Shaping a minibinder for the endoribonuclease YbeY

The target is endoribonuclease YbeY from Alteromonas mediterranea: MTAIIDVQQAFEGEEVISIDIPSPAELELWANAVLKYEGLSDQEVTIRFTDEAESQSLNSEYRGKHKPTNVLSFPFEAPPGIEINLLGDLVICAPVISREAEEQDKQVSDHYAHMTVHGLLHLMGYDHIDDAEAEEMEGKEIDILAQLGIDNPYDADE

The starting design is a 93-residue minibinder: DEEELVESIIDRIRDVAFKFIDEMAEEEGIDEDDEEAKEQAAESWMVIFARPIRRMIRELKDEYDEEELTEVLEDWVEKELKRIVEYLKRNDR

The two are predicted to dock like this:
């Protein structure tokens, strides 16, 4: 079980945001936990860290919303009859993650882990359109994060 | 050589992405008359698609000639753009 992660940073050029973006080792650890939980191996994913301007632009282009968001997931679906071990792309807005962690009184690294796990499950086809799907997906997130030593992120929701 | 094939196909796929953005500009909140914004949006999409496209070219180059491969990938990108947009509109996160 080996995640292949292409990490990209797309911040504005004057100054890298000094926010705690995850290291490649942390991303690999989190992705491998998801793959192991789902019984998958040798999957490739691109994780792009971006700023609010790019996140807002992409969110507007893809979802019709004129604001930045924490994570955008772009699942890959190969043409019929073609098998490629590629999950897709995650675009993670670093400033939004940092702000959310502070607002929710969470460690930034824990919030990144949650958002990365969340995004990877989306790439694998999980969704939360209705309550049953939400319970299933959230349950997987909780289990995977617990294996990583991270508290249930949904206990602080309210 | 392989890189030339990849770049040629990516250039054609960029045109598909721009056409999609142009058709959806009003719905996506892009000023229909702002050509620079539309081109930037298309480039952002190509950043996301470049890796899958490169991967598919490598997997398929022995089975498809360049013209066939380009047509398969153009069709794939158009369908994938529509699919991803619908998927993301259903999900808030």
């Amino acid at each position: 079980m080996t995640a292949i992660i292409d990490v990209q940073q797309a911040f504005e050029g004057e100054e890298v945001i000094s926010i705690d973006i995850p290291s490649p080792a942390e991303l690999e650890l989190w992705a491998n936990a998801v793959l192991k939980y789902e019984g998958l191996s040798d999957q490739e994913v691109t994780i792009r860290f971006t700023d609010e301007a790019e996140s807002q632009s992409l969110n507007s282009e893809y979802r019709g919303k004129h604001k930045p968001t924490n994570v955008l997931s772009f699942p890959f679906e190969a043409p019929p009859g073609i098998e490629i071990n590629l999950l897709g792309d995650l675009v993670i807005c670093a400033p939004v993650i940092s702000r959310e962690a502070e607002e929710q009184d969470k460690q930034v690294s824990d919030h990144y882990a949650h958002m990365t796990v969340h995004g990877l499950l989306h790439l694998m086809g999980y969704d939360h359109i209705d309550d049953a799907e939400a319970e299933e997906m959230e349950g997987k997130e909780i289990d995977i994060l617990a294996q990583l030593g991270i508290d249930n992120p949904y206990d602080a929701d309210e | 050589d392989e890189e030339e094939l990849v770049e040629s196909i990516i250039d054609r796929i960029r045109d598909v992405a721009f056409k999609f953005i142009d058709e959806m500009a009003e719905e996506e909140g892009i000023d229909e008359d702002d050509e620079e914004a539309k081109e930037q949006a298309a480039e952002s999409w190509m950043v996301i698609f470049a890796r899958p496209i490169r991967r598919m070219i490598r997997e398929l180059k022995d089975e498809y000639d360049e013209e066939e491969l380009t047509e398969v990938l153009e069709d794939w990108v158009e369908k994938e753009l529509k699919r991803i947009v619908e998927y993301l509109k259903r999900n808030d996160r």

The binder meets YbeY mainly through its second and third helices. They cover a hydrophobic stretch (target Phe74, Phe76, Pro79 and Ile84), a helix bearing target Tyr62 and Arg63, and an acidic patch at target Asp6 and Glu44. Every structure and binding effect here is computed, not measured. Each variant edits the current lead, initially the starting design, and is compared with it.

1. Problem: What do P52V, R83I and K89F do? Solution: They are predicted to be neutral and are not kept. In helix 2, binder Val52 touches target Phe76 and Leu86, just as proline does. In helix 3, binder Ile83 gives up arginine's salt bridge to target Glu77 and hydrogen bond to the Pro75 backbone, while binder Phe89 settles against target Tyr62. Gain and loss may cancel.

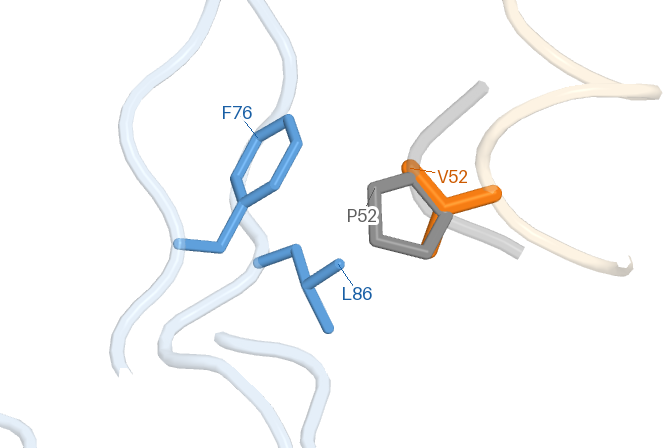
P52V beside Phe76 and Leu86, with the old side chain gray, the new one orange and target residues blue. Throughout, dashed lines are the polar contacts of just the one model drawn; the text goes by what most predictions agree on, which may be fewer bonds.

2. Problem: How do A41L, S44Y, L88M and R93A fare? Solution: The variant scores level with the current lead, which stays. The large ring of binder Tyr44 reaches target Glu54, Ser57 and Leu58. However, binder Met88 loses most of leucine's hold on target Tyr62, Arg63 and Phe74, and binder Leu41 and Ala93 make no lasting contact.

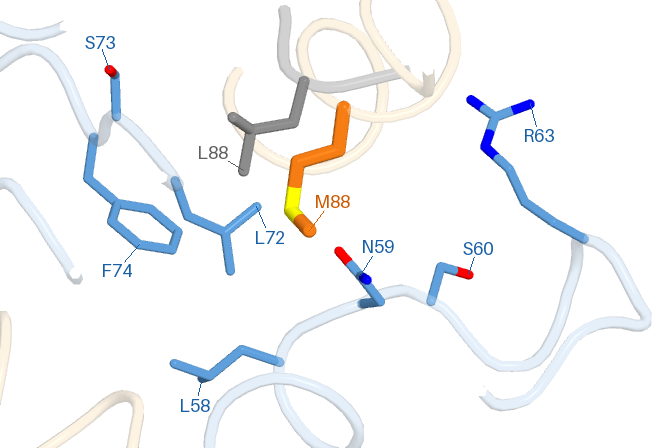
L88M near target Arg63, Leu72 and Phe74.

3. Problem: What comes of R51K, V85I and K89G? Solution: They are predicted to be beneficial, and all are carried forward. Binder Lys51 remains positive, preserving salt bridges to target Asp6 and Glu44 and a hydrogen bond to Thr46. Binder Ile85 rests on target Tyr62 as valine did, and binder Gly89 only grazes target Arg63. Such similar contacts leave the gain unexplained.

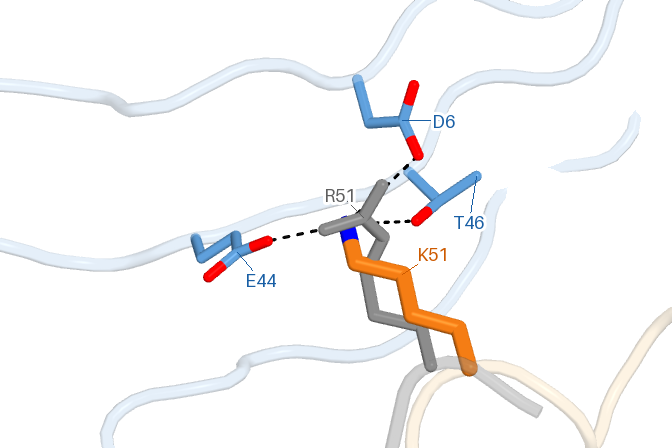
R51K with target Asp6, Glu44 and Thr46.

4. Problem: What about S44Y, F49Q, L88H and R90I? Solution: The prediction shows no real change, so the current lead stands. Binder Tyr44 lies against target Arg48, Leu58, Phe74 and Val91, while binder Gln49 contributes little. Binder His88 trades target Phe74 for a hydrogen bond to the Ser73 backbone, and binder Ile90 forfeits a salt bridge to target Asp127, perhaps offsetting the new packing.

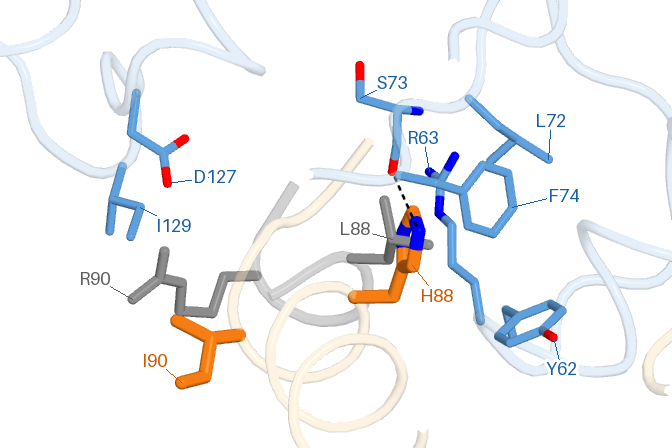
L88H and R90I near target Tyr62, Ser73, Phe74, Asp127 and Ile129.

5. Problem: Where do E27L, I48A, R55Q and E59G take the design? Solution: The variant comes out far behind in the prediction and is dropped. It cannot be placed reliably on YbeY. In the current lead, binder Ile48 covers target Phe74, and binder Arg55 pairs with target Glu44. Removing that bulk and charge could be costly, and glycine may loosen helix 2, but no single cause is isolated.

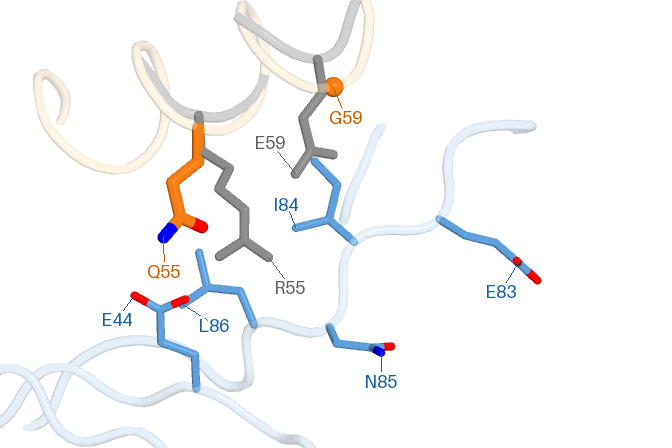
R55Q and E59G near target Glu44, Glu83 and Ile84, with the variant laid onto the earlier design's pose.

6. Problem: What happens with M24A, M56L and D92H? Solution: The effect is computed to be neutral, and nothing is retained. Binder Leu56, hydrophobic like methionine, meets the same target residues: Phe76, Pro79 and Ile84. In the binder's tail, His92 loses a salt bridge to target Lys65, suggesting that this pair is dispensable. Binder position 24 stays off the interface.

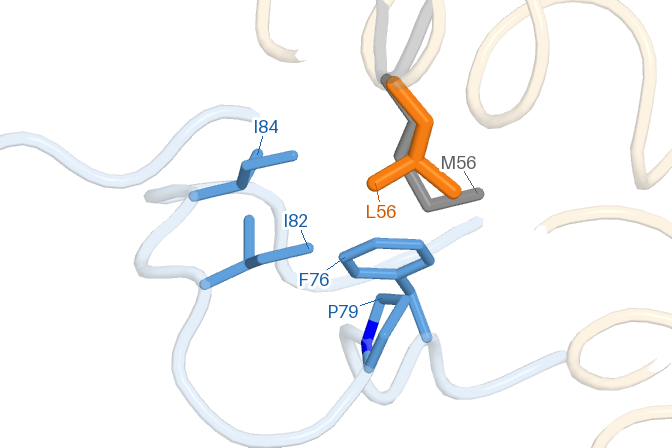
M56L among target Phe76, Pro79, Ile82 and Ile84.

7. Problem: How do E59D and R93L compare? Solution: They score about even with the current lead and are set aside. The shorter binder Asp59 loses only faint contacts, while binder Leu93 adds target Val71 to an existing contact with His118. Both changes seem peripheral.

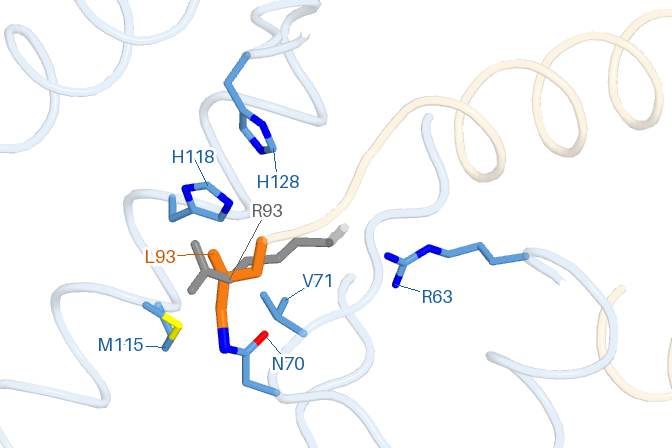
R93L near target Val71 and His118.

8. Problem: What follows from F49Y, L88Y and R93Y? Solution: The trio is predicted to be neutral and goes no further. Binder Tyr93 nestles among target His114, His118 and His128, hydrogen bonding to Glu141 and Tyr154, and binder Tyr49 reaches target Phe74. Yet binder Tyr88 leaves target Tyr62, Arg63 and Phe74 for Ser73 and Pro75, and binder Ile85 and Tyr87 lose contacts. The tail may gain what helix 3 surrenders.

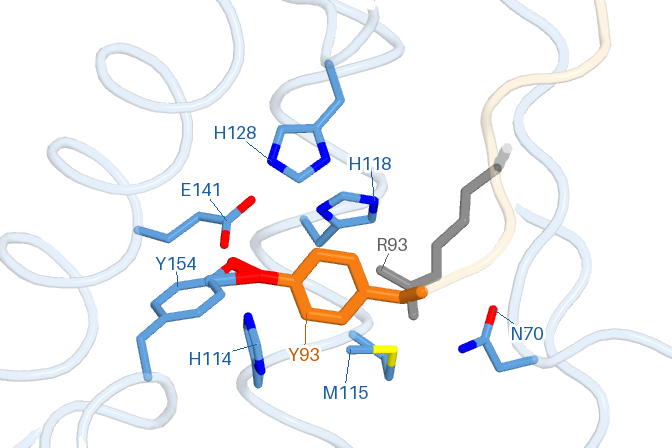
R93Y near target His114, His118, His128, Glu141 and Tyr154, with the old binder laid onto the new pose.

9. Problem: What is the effect of K51L, R83M, I85D and D92L? Solution: The variant ties in the prediction, leaving the current lead in place. Binder Leu51 replaces its salt bridges with packing against target Thr46 and Asp89. Binder Met83, Asp85 and Leu92 lose their links to target Glu77, Tyr62 and Lys65, respectively. The pose shifts, and new helix 2 contacts with target Ser57 and Leu58 may compensate.

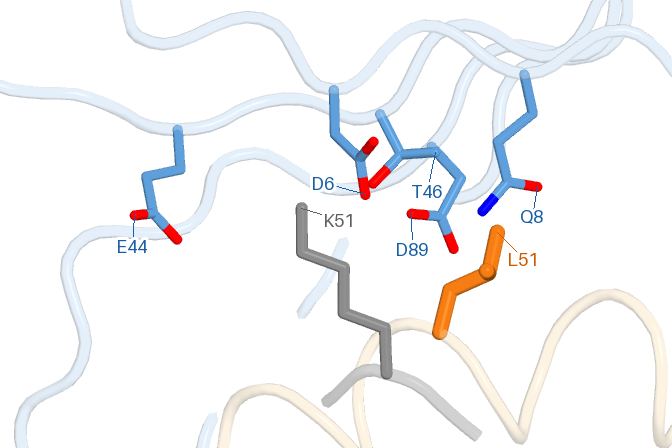
K51L beside target Asp6, Glu44, Thr46 and Asp89.

10. Problem: How does YbeY respond to I21S, Y87F, L88Y and D92Y? Solution: Predicted binding is about unchanged, and the edits are discarded. Lacking a hydroxyl, binder Phe87 loses its hydrogen bonds to target His122. Binder Tyr88 exchanges target Phe74 for a hydrogen bond to the Ser73 backbone, while binder Ser21 and Tyr92 make no stable contact. New hydrogen bonds to target Ser57 and Ser60 may make up the difference.

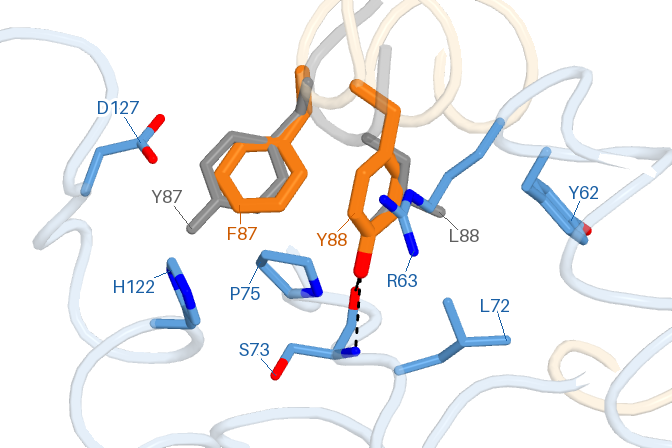
L88Y and Y87F near target Tyr62, Ser73, Pro75 and His122.

11. Problem: What do E27L and W45N bring? Solution: The pair is predicted to be deleterious and is rejected. Binder Asn45 hydrogen bonds to target Glu61 and Tyr62, but a small amide probably cannot replace tryptophan's broad ring against Tyr62. Binder position 27 stays clear of the target, though an indirect effect is possible.

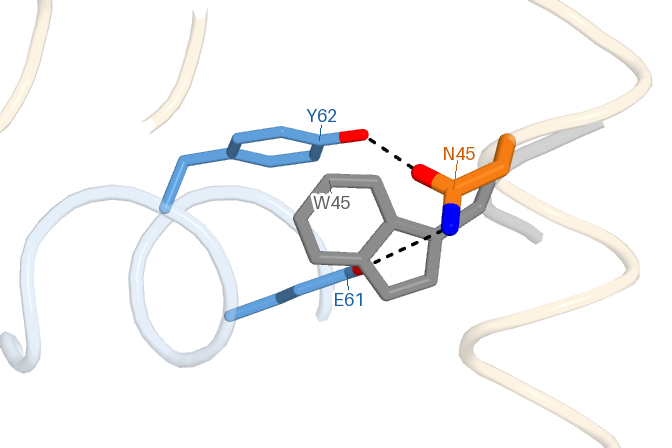
W45N next to target Glu61 and Tyr62.

12. Problem: What results from I21L and I84N? Solution: This variant comes out ahead in the prediction and becomes the current lead. Binder Leu21 and Ala25 bring helix 1 against target Tyr62, while binder Asn84 leaves that ring but stays on target Phe74. Binder Ser44 and Trp45 also reach target Leu58. Broader coverage of the target helix may explain the gain.

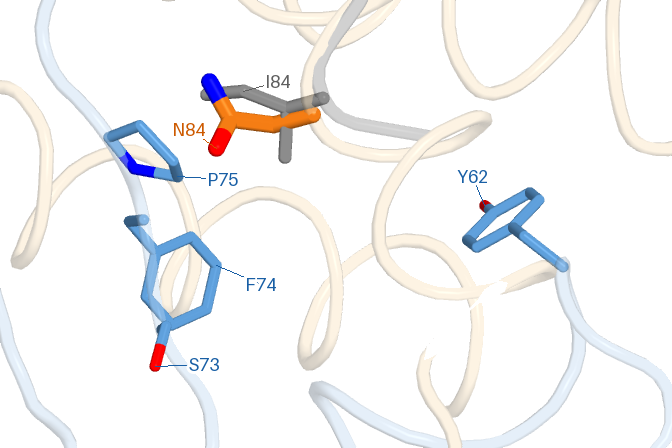
I84N near target Tyr62, Phe74 and Pro75.

13. Problem: How do A37M, Q40V, V72Y and D92A perform? Solution: They are computed to be favorable, and all are kept. Binder Met37 and Val40 lay nonpolar surface along the target helix, at Glu54, Gln56 and Ser57. Binder Tyr72 retains target Pro79 and adds a hydrogen bond to the Pro80 backbone. As the pose shifts, binder Ser44 hydrogen bonds to target Glu54. These gains apparently outweigh the salt bridge to target Lys65 that binder Ala92 gives up.

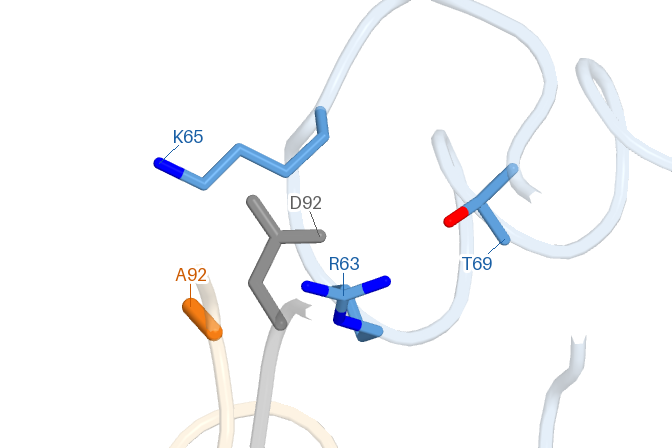
D92A beside target Arg63 and Lys65.

14. Problem: What do K38M, F49M and I85F change? Solution: The variant scores far below the current lead and is abandoned. Binder Phe49 by now touches target Phe74, Phe76, Leu86 and Asp89, whereas methionine merely skims the area. Binder Met38 keeps target Glu61, and the bulkier binder Phe85 meets target Glu61 and Tyr62. Binder Trp45 and Ile48 lose their aromatic partners, so disrupted central packing is a plausible cause.

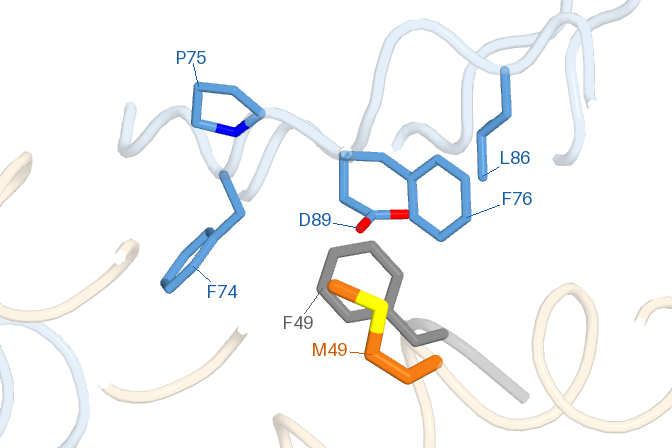
F49M facing target Phe74, Phe76, Leu86 and Asp89.

15. Problem: What is the verdict on E59K, E80D, G89A and N91S? Solution: They are computed to be strongly unfavorable, and none survives. Binder Lys59 gains target Ile82, Ile84 and the Glu83 backbone, while binder Ala89 makes no lasting contact. The shorter binder Asp80 and Ser91 lose hydrogen bonds to the target's Glu77 backbone and Asp127, respectively. Reach may matter, though the contacts hardly explain so large a drop.

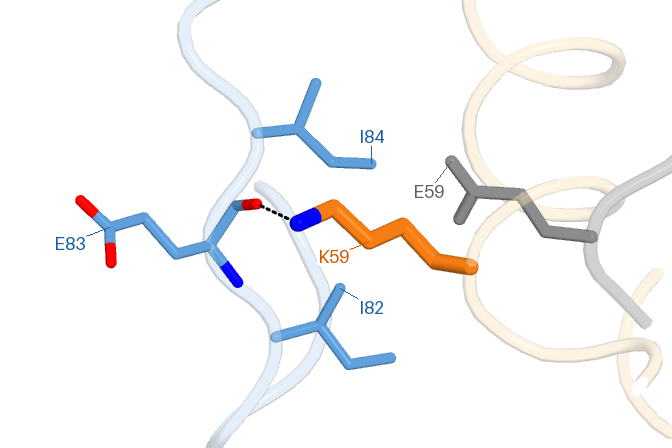
E59K alongside target Ile82, Glu83 and Ile84.

16. Problem: Where do M24V, S44T and G89Q land? Solution: The variant scores above the current lead and replaces it. Binder Thr44 keeps serine's hydrogen bond to target Glu54 and contact with Leu58, while adding a methyl group. Binder Val24 remains off the interface, and binder Gln89 only brushes it. New packing elsewhere, against target Tyr62, Gly64 and His122, hints at better overall seating.

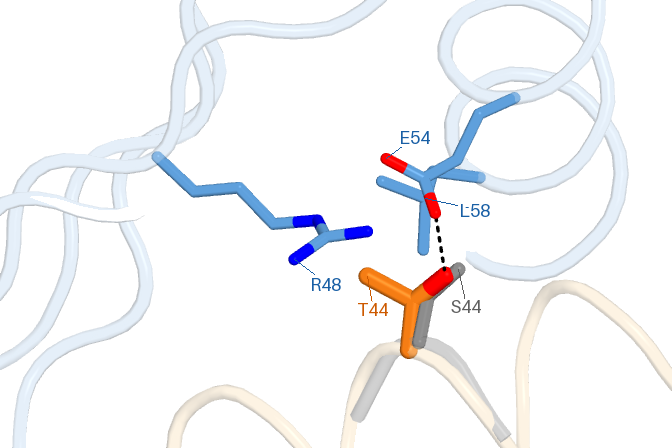
S44T with target Arg48, Glu54 and Leu58.

17. Problem: What becomes of F49L, M56Y, E59V and L88D? Solution: They fall far behind in the prediction and are not adopted. Binder Leu49 loses target Phe74, Phe76 and Asp89, and the charged binder Asp88 loses target Tyr62, Arg63 and Phe74. Binder Tyr56 still occupies the hydrophobic stretch, binder Val59 adds little, and the pose shifts. Losing two contacts around target Phe74 probably contributes.

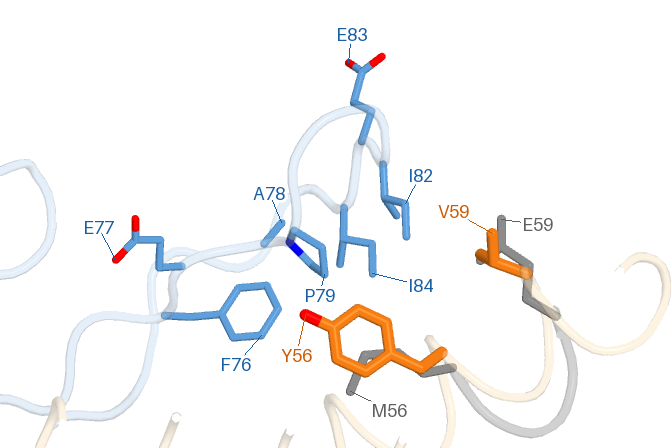
M56Y and E59V near target Phe76, Pro79, Ile82 and Ile84.

The best design is variant 16, which combines I21L, M24V, A37M, Q40V, S44T, R51K, V72Y, I84N, V85I, K89Q and D92A. It is predicted to be far better than the start, with a confidently modelled interface.

Its sequence is: DEEELVESIIDRIRDVAFKFLDEVAEEEGIDEDDEEMKEVAAETWMVIFAKPIRRMIRELKDEYDEEELTEYLEDWVEKELKRNIEYLQRNAR

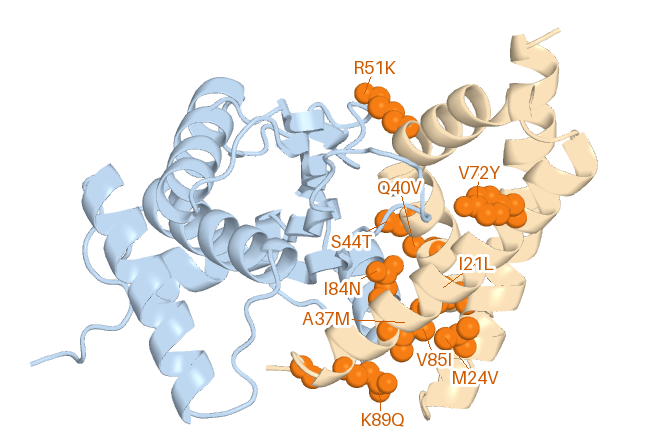
The whole final complex, with the target pale blue, the binder pale orange and side chains that differ from the start as orange spheres.

What does YbeY want? The predictions favor a hydrophobic center around target Tyr62, Phe74 and Phe76, supplied by binder Trp45, Ile48, Phe49 and Leu88. They also favor extending that surface, with binder Leu21, Met37 and Val40 along the target helix and binder Met56 and Tyr72 at target Pro79. At the polar edges, binder Lys51 and Arg55 face target Asp6 and Glu44, while binder Thr44 and Glu80 hydrogen bond to target Glu54 and the Glu77 backbone. The charge at binder position 51 appears replaceable, as do the tail residues at 92 and 93.

The predictions caution against shrinking binder Trp45, Ile48 or Glu80, neutralizing Arg55, putting aspartate at position 88, or removing the ring at 49 once it engages the target. Because every edit came with others, these preferences remain inferences.